Designing a minibinder against a GCN5-like N-acetyltransferase

The target is a GCN5-like N-acetyltransferase from Nitratireductor.

Target sequence: MTFYLRTAAPSDLPAVQQLLAETWHATYDRLYGVEKVTELTARWHSQETLRKRLTLPHSEFVLADDGSNILGMAFARMEKKDVRLHQLYVSPRHQKRGIGRALLAEVMDCFPEAETISLEVDENNVQALTFYQRNGFSECGRTSDCGGNGDELPALILSRSLRPDS

Starting binder sequence: MSAVEEAEELYRRFQAARVAGRREEARELFIRLVDVLLGISSDEEFRRELIEGLEKAVRDMSEEEYDRMAYEIRRHLRAFRR

Predicted structure:
Amino acid sequence: MTFYLRTAAPSDLPAVQQLLAETWHATYDRLYGVEKVTELTARWHSQETLRKRLTLPHSEFVLADDGSNILGMAFARMEKKDVRLHQLYVSPRHQKRGIGRALLAEVMDCFPEAETISLEVDENNVQALTFYQRNGFSECGRTSDCGGNGDELPALILSRSLRPDS
Amino acid sequence: MSAVEEAEELYRRFQAARVAGRREEARELFIRLVDVLLGISSDEEFRRELIEGLEKAVRDMSEEEYDRMAYEIRRHLRAFRR
């Protein structure tokens, strides 16, 4: 075993903020530019914003931890029977260790009553698209405003059914 | 510290000991974790699994058995937070 999964606590938030900053720059600088990414992550991943997630009803904030470092995170919310996977990020230094798949599986297990899971992803983020497609997600739509924050970042909407066949 | 917070701390220490390869420490932490969880859980199926895990840990547990128990414990720790 090289890592384990757990729920985020307040003491984790500085490390999570650093993880998100590193991961967002590695992923999105080429798509949006460094200045845009810096501005987005400063607003979306402020300590205040991250702290609110810790107590948000019907949500799960999961970390992958190797005993020394936070290797990845996921954040998801459920409304009715539909889960929205808002974020899933793995440290660029720890790729290809099964961390992303483990985080995704944990999110699905957190919501046993859920019937669907969906997410938004930039169509030019080919690595993420490939990952989700391998994990049973299919394109079901598009949005002009990824994250719903008014930043007008276009994205694909991917979904997967969690209902067992009858 | 509440019993739920104590269980969460033991869970972290148990898993960290496993990652570090400290087998005897992980076993001792697992036994302590199960003891705390038996004191707070009313879920009969979970309690049976915990008792079975305790019995196996007295002898020796495989990594696969730890994986299964860690998964169930993590599920129930989430439920206690709600």

All structures and binding effects described here are computed predictions, not experimental measurements.

For round 1, consider the binder replacements Q15I and D67F. Relative to the starting design, our first incumbent, predicted affinity is greatly lowered. Originally Q15, in helix 1, rests against target M1 and Y4, while D67, in helix 4, only grazes M1. The variant cannot be placed reliably on the target, so neither replacement can be singled out.

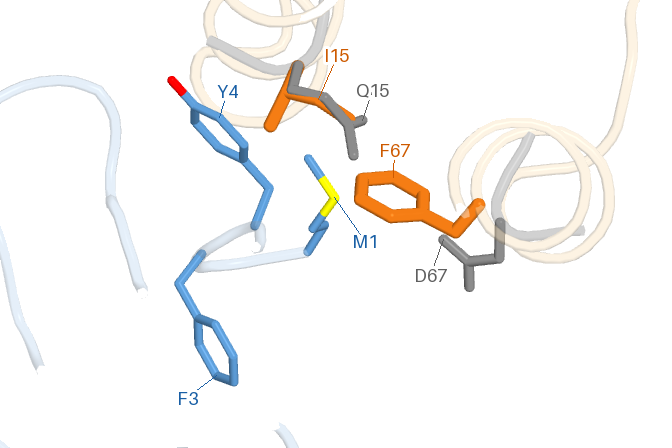
Q15I and D67F overlaid on the earlier pose, with old side chains in gray, new ones in orange, and target M1, F3 and Y4 in blue. In every panel, a dashed line is a polar contact in that particular model; the text goes by what most predictions agree on, which may be fewer bonds.

Carrying R18M and E63A, the round 2 complex is predicted to be about as stable as the incumbent, which stays. Both positions lose touch with target M1. Meanwhile, binder Y11 meets target Y4, and binder R12 sheds its like-charge encounter with target R6, so losses and gains may cancel.

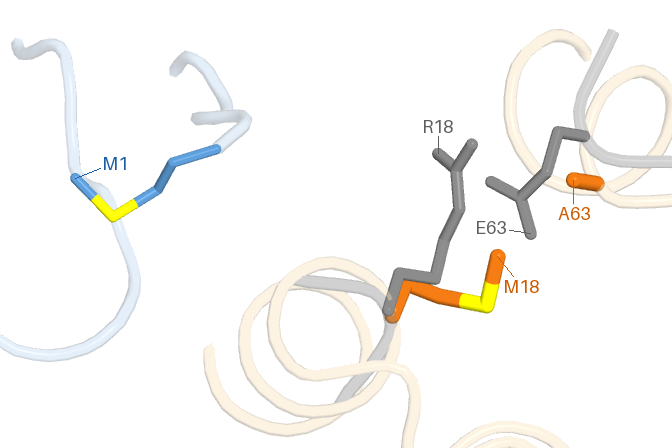
R18M and E63A beside target M1.

Round 3 examines binding of the R12N variant, and the prediction is a gain over the incumbent. In helix 1, R12 holds a positive charge near target R6. Asparagine still lies against R6 and makes a backbone hydrogen bond to target Y4, while binder R81 gains a hydrogen bond to target T7 and a salt bridge to target E60. A shorter, neutral residue plausibly suits this cationic neighborhood better. R12N is carried forward.

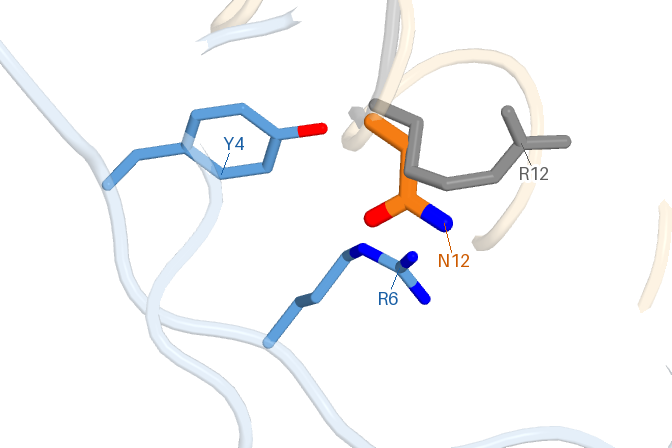
R12N with target Y4 and R6.

The status of Q15E with R18P in round 4 is predicted affinity far below the incumbent's. Q15 and R18 normally cover target M1, with Q15 also reaching Y4, but the variant has no dependable binding arrangement. Proline may disrupt helix 1, or the new charge may be unwelcome.

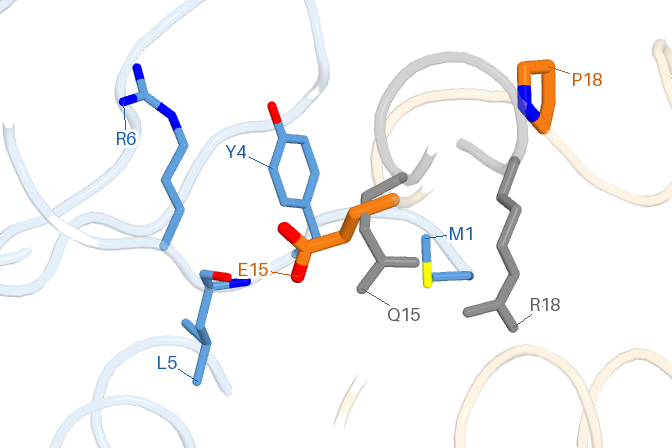
Q15E and R18P overlaid on the earlier pose, with target M1, Y4, L5 and R6.

For round 5, consider Y71E. Modelled affinity falls far below the incumbent's. The tyrosine in helix 4 lies against target D109, and glutamate exchanges that packing for neighboring negative charges. The exchange may be costly in this particular sequence, though one result cannot establish a rule for the position.

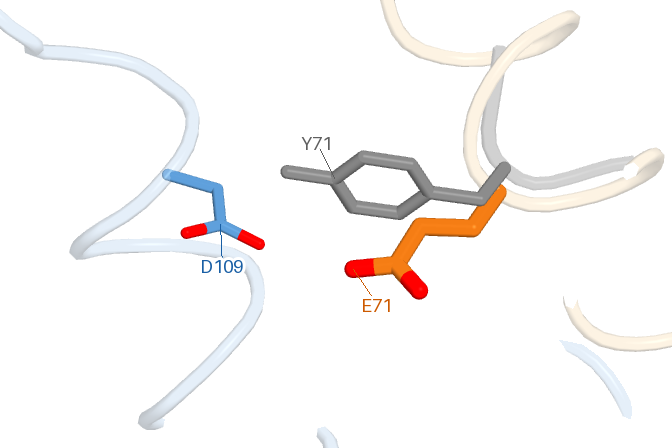
Y71E beside target D109.

Carrying E8Q and Y71E, the round 6 complex is predicted to be more stable than the incumbent. E71 still sits near target D109, but binder R75 and R78 now form salt bridges to that aspartate. Binder R74 gains contact with target L5, while N12 loses contact with target R6. Only E8Q separates this variant from the previous one, so it accounts for the turnaround. Position 8, in helix 1, has no lasting target contact either way, suggesting an indirect effect of removing its charge. Both replacements are kept.

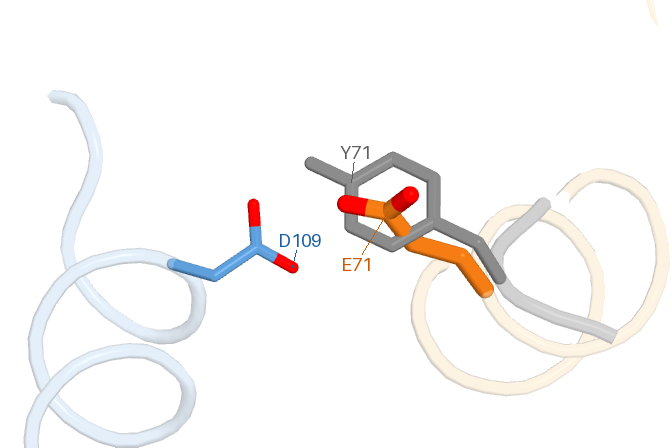
Y71E in the round 6 variant, with target D109.

Round 7 tests binding with V58R and F80L, and the computed result is a gain over the incumbent. Neither position 58 in helix 3 nor position 80 in helix 4 consistently touches the target, before or after. Binder Y11 and N12 gain packing against target R6, perhaps through a shift in how the helices sit. The pair is carried forward, with their separate contributions unknown.

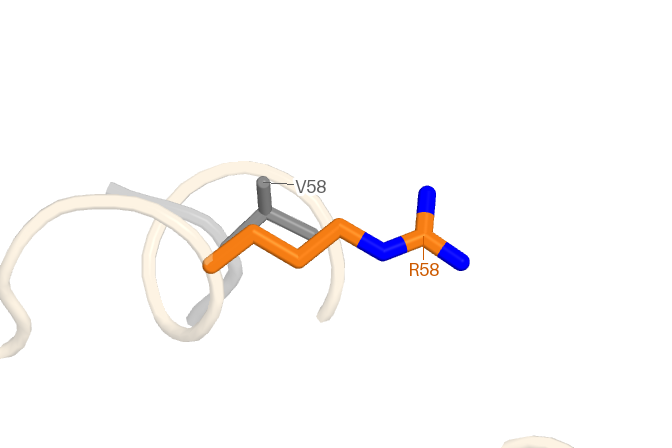
V58R, with no target residue near enough to draw.

In round 8, V19F leaves predicted affinity severely diminished versus the incumbent. This helix 1 valine nestles among target M1, T2, F3 and D66. With phenylalanine, no convincing complex emerges, probably because the ring is too large for the space.

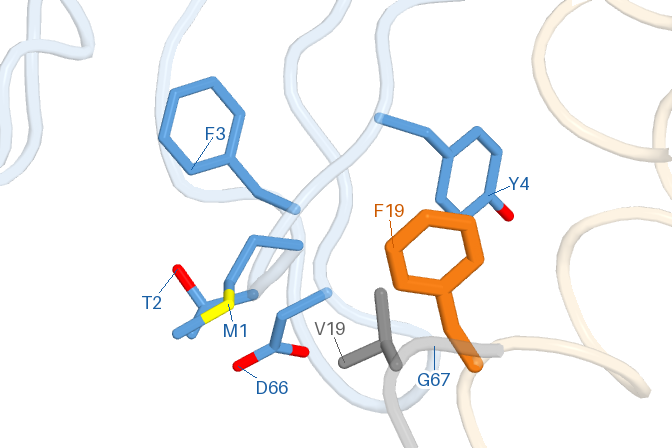
V19F among target M1, T2, F3, Y4, D66 and G67.

For round 9, consider R78M. Relative to the incumbent, expected affinity drops steeply. From helix 4, R78 forms salt bridges to target E106 and D109, hydrogen bonds to the D109 backbone, and leans on E60 and C110. Methionine is long but offers neither charge nor a side-chain hydrogen bond donor, which likely explains why the variant's placement becomes uncertain.

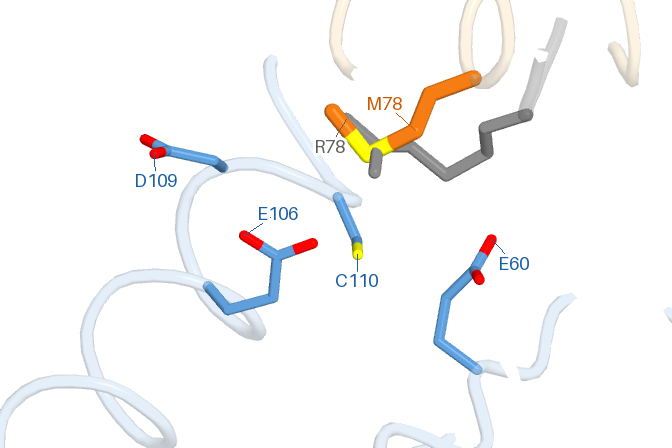
R78M with target E60, E106, D109 and C110.

Carrying the reversions N12R and L80F, the round 10 complex is modelled as much less stable than the incumbent. R12 preserves the backbone hydrogen bond to target Y4 and the packing against R6, so those contacts alone cannot be the asparagine's advantage. The losses lie elsewhere: binder Y11 leaves target R6, and binder R78 loses target E60 and the D109 backbone. Either reversion could be responsible.

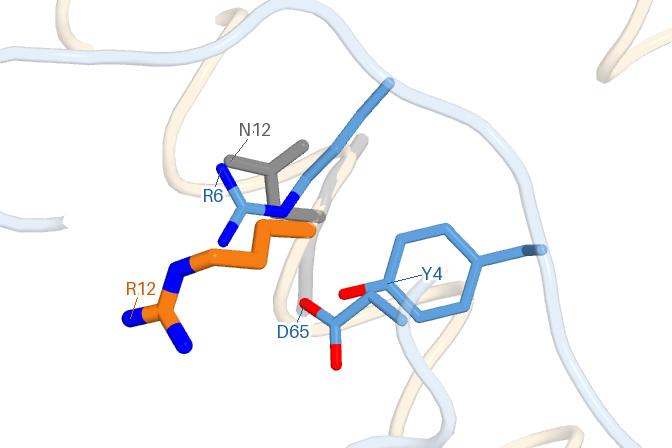
N12R with target Y4, R6 and D65.

Round 11 examines binding with Q8E and Q15E, and the prediction is a large loss against the incumbent. E15 still touches target Y4, which binder V19 now also reaches, but Y11 parts from target R6 and R18 from target M1. Position 8 remains out of steady contact. Extra negative charge on helix 1 seems unfavorable, consistent with round 6.

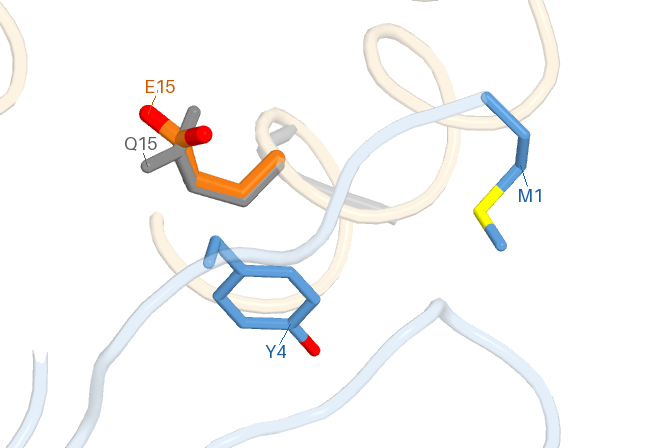
Q15E with target M1 and Y4.

The status of R74L with R81P in round 12 is sharply diminished predicted affinity versus the incumbent. R74 bridges to target E106 and rests on L5, whereas leucine only meets target R6. Proline gives up the hydrogen bond and packing of R81 with target T7. Binder R78 and R82 also lose hydrogen bonds to the target backbone. Lost charge pairing and a distorted end of helix 4 may both contribute.

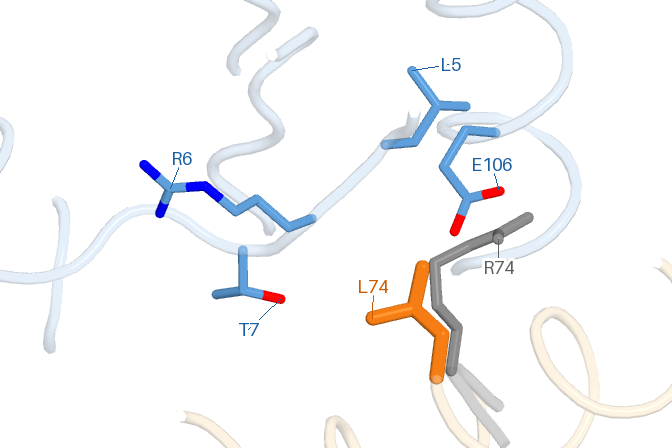
R74L with target L5, R6, T7 and E106.

For round 13, consider Q8D. Computed affinity is far lower than the incumbent's. Neither residue holds a contact with the target, yet binder Y11, R78 and R81 lose packing against target R6, E60 and T7, respectively. This single replacement strengthens the case against an acid at position 8, although direct contacts do not reveal why.

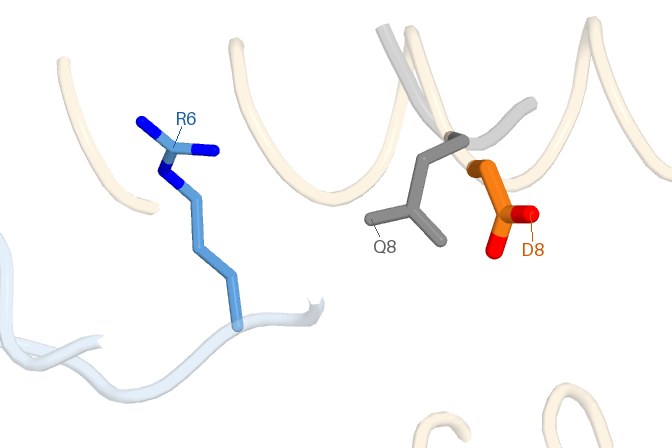
Q8D with target R6.

Carrying R18Y and R78V, the round 14 complex is predicted to be far less stable than the incumbent, and its geometry is unreliable. R18 ordinarily touches target M1, and valine cannot reproduce the salt bridges of R78 to target E106 and D109. Round 9 suggests that losing R78 could suffice, leaving the effect of R18Y unknown.

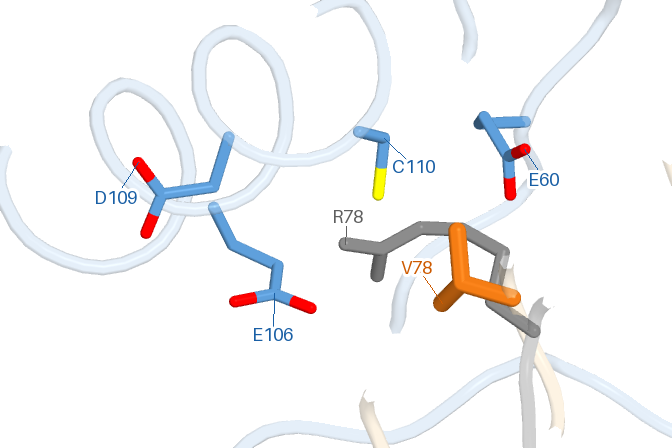
R78V with target E60, E106, D109 and C110.

Round 15 tests binding of the E71A variant, and the prediction is approximate parity with the incumbent, which keeps E71. Alanine removes the like charge beside target D109 and makes no contact of its own. Any repulsion there apparently costs little in this background, perhaps because binder R75 and R78 already pair with D109.

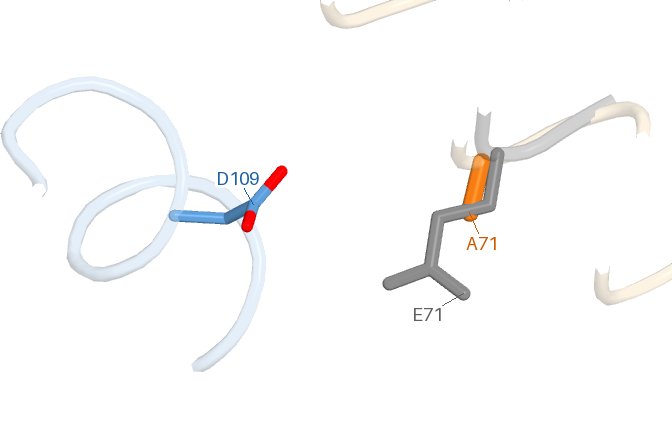
E71A beside target D109.

In round 16, R18T with R81Y leaves expected affinity greatly diminished versus the incumbent. The replaced arginines contact target M1 and T7, respectively, and the variant finds no well-defined position. Losing those contacts or their positive charges may matter, but the replacements cannot be judged separately.

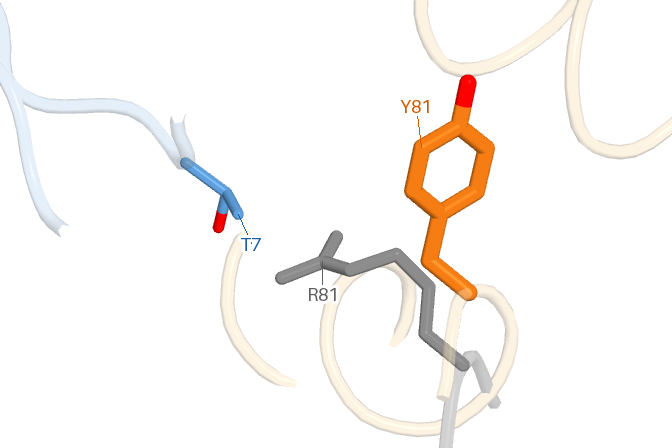
R81Y beside target T7.

For round 17, consider N12R and Q15E. Relative to the incumbent, predicted affinity is much lower. N12 and Q15 both engage target Y4, and N12 also meets R6. The variant's placement is too uncertain to read new contacts, but the result fits the earlier hints that neutral residues suit these positions.

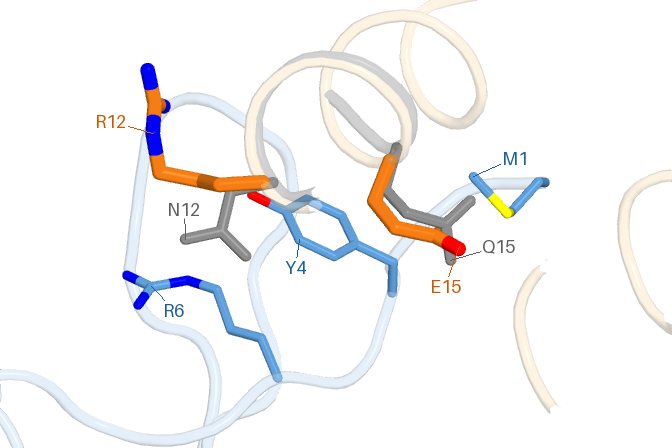
N12R and Q15E overlaid on the earlier pose, with target M1, Y4 and R6.

The best design overall comes from round 7 and carries E8Q, R12N, V58R, Y71E and F80L. It is predicted to bind far better than the starting design, with a confidently modelled interface.

Final binder sequence: MSAVEEAQELYNRFQAARVAGRREEARELFIRLVDVLLGISSDEEFRRELIEGLEKARRDMSEEEYDRMAEEIRRHLRALRR

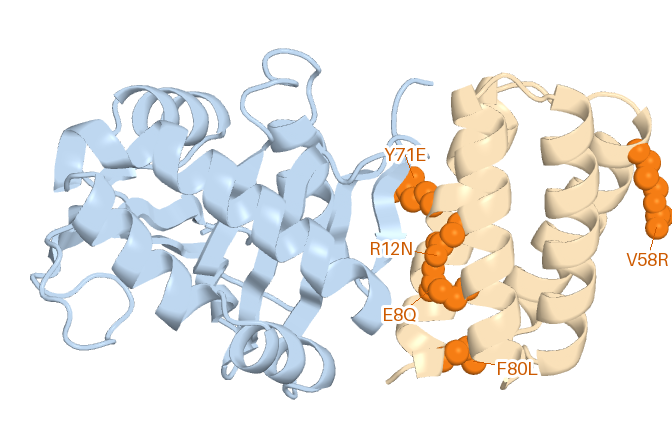
The final complex, with the target pale blue, the binder pale orange, and side chains that differ from the start as orange spheres.

The predictions favor a binder whose helix 4 presents arginines to the target's acidic patch. Binder R74 pairs with target E106, R75 with D109, and R78 with both, and R78 has the clearest individual support. Nearby, binder R81 hydrogen bonds to target T7, and R82, just beyond the helix, engages target E60 and the C110 backbone. Binder position 71 depends on context, accepting glutamate or alanine in the final background.

On helix 1, the predictions favor mostly neutral side chains along the target's N-terminal residues. Binder V19 supplies a compact hydrophobic group, N12 and Q15 place uncharged polar groups by target Y4, and Y11 lies against target R6 while hydrogen bonding to the L5 backbone. They argue against an acid at binder position 8, a bulky ring at 19 and removal of the arginine at 78. Glutamate at 15 and prolines in the contacting helices also look best avoided, though that evidence comes only from paired replacements.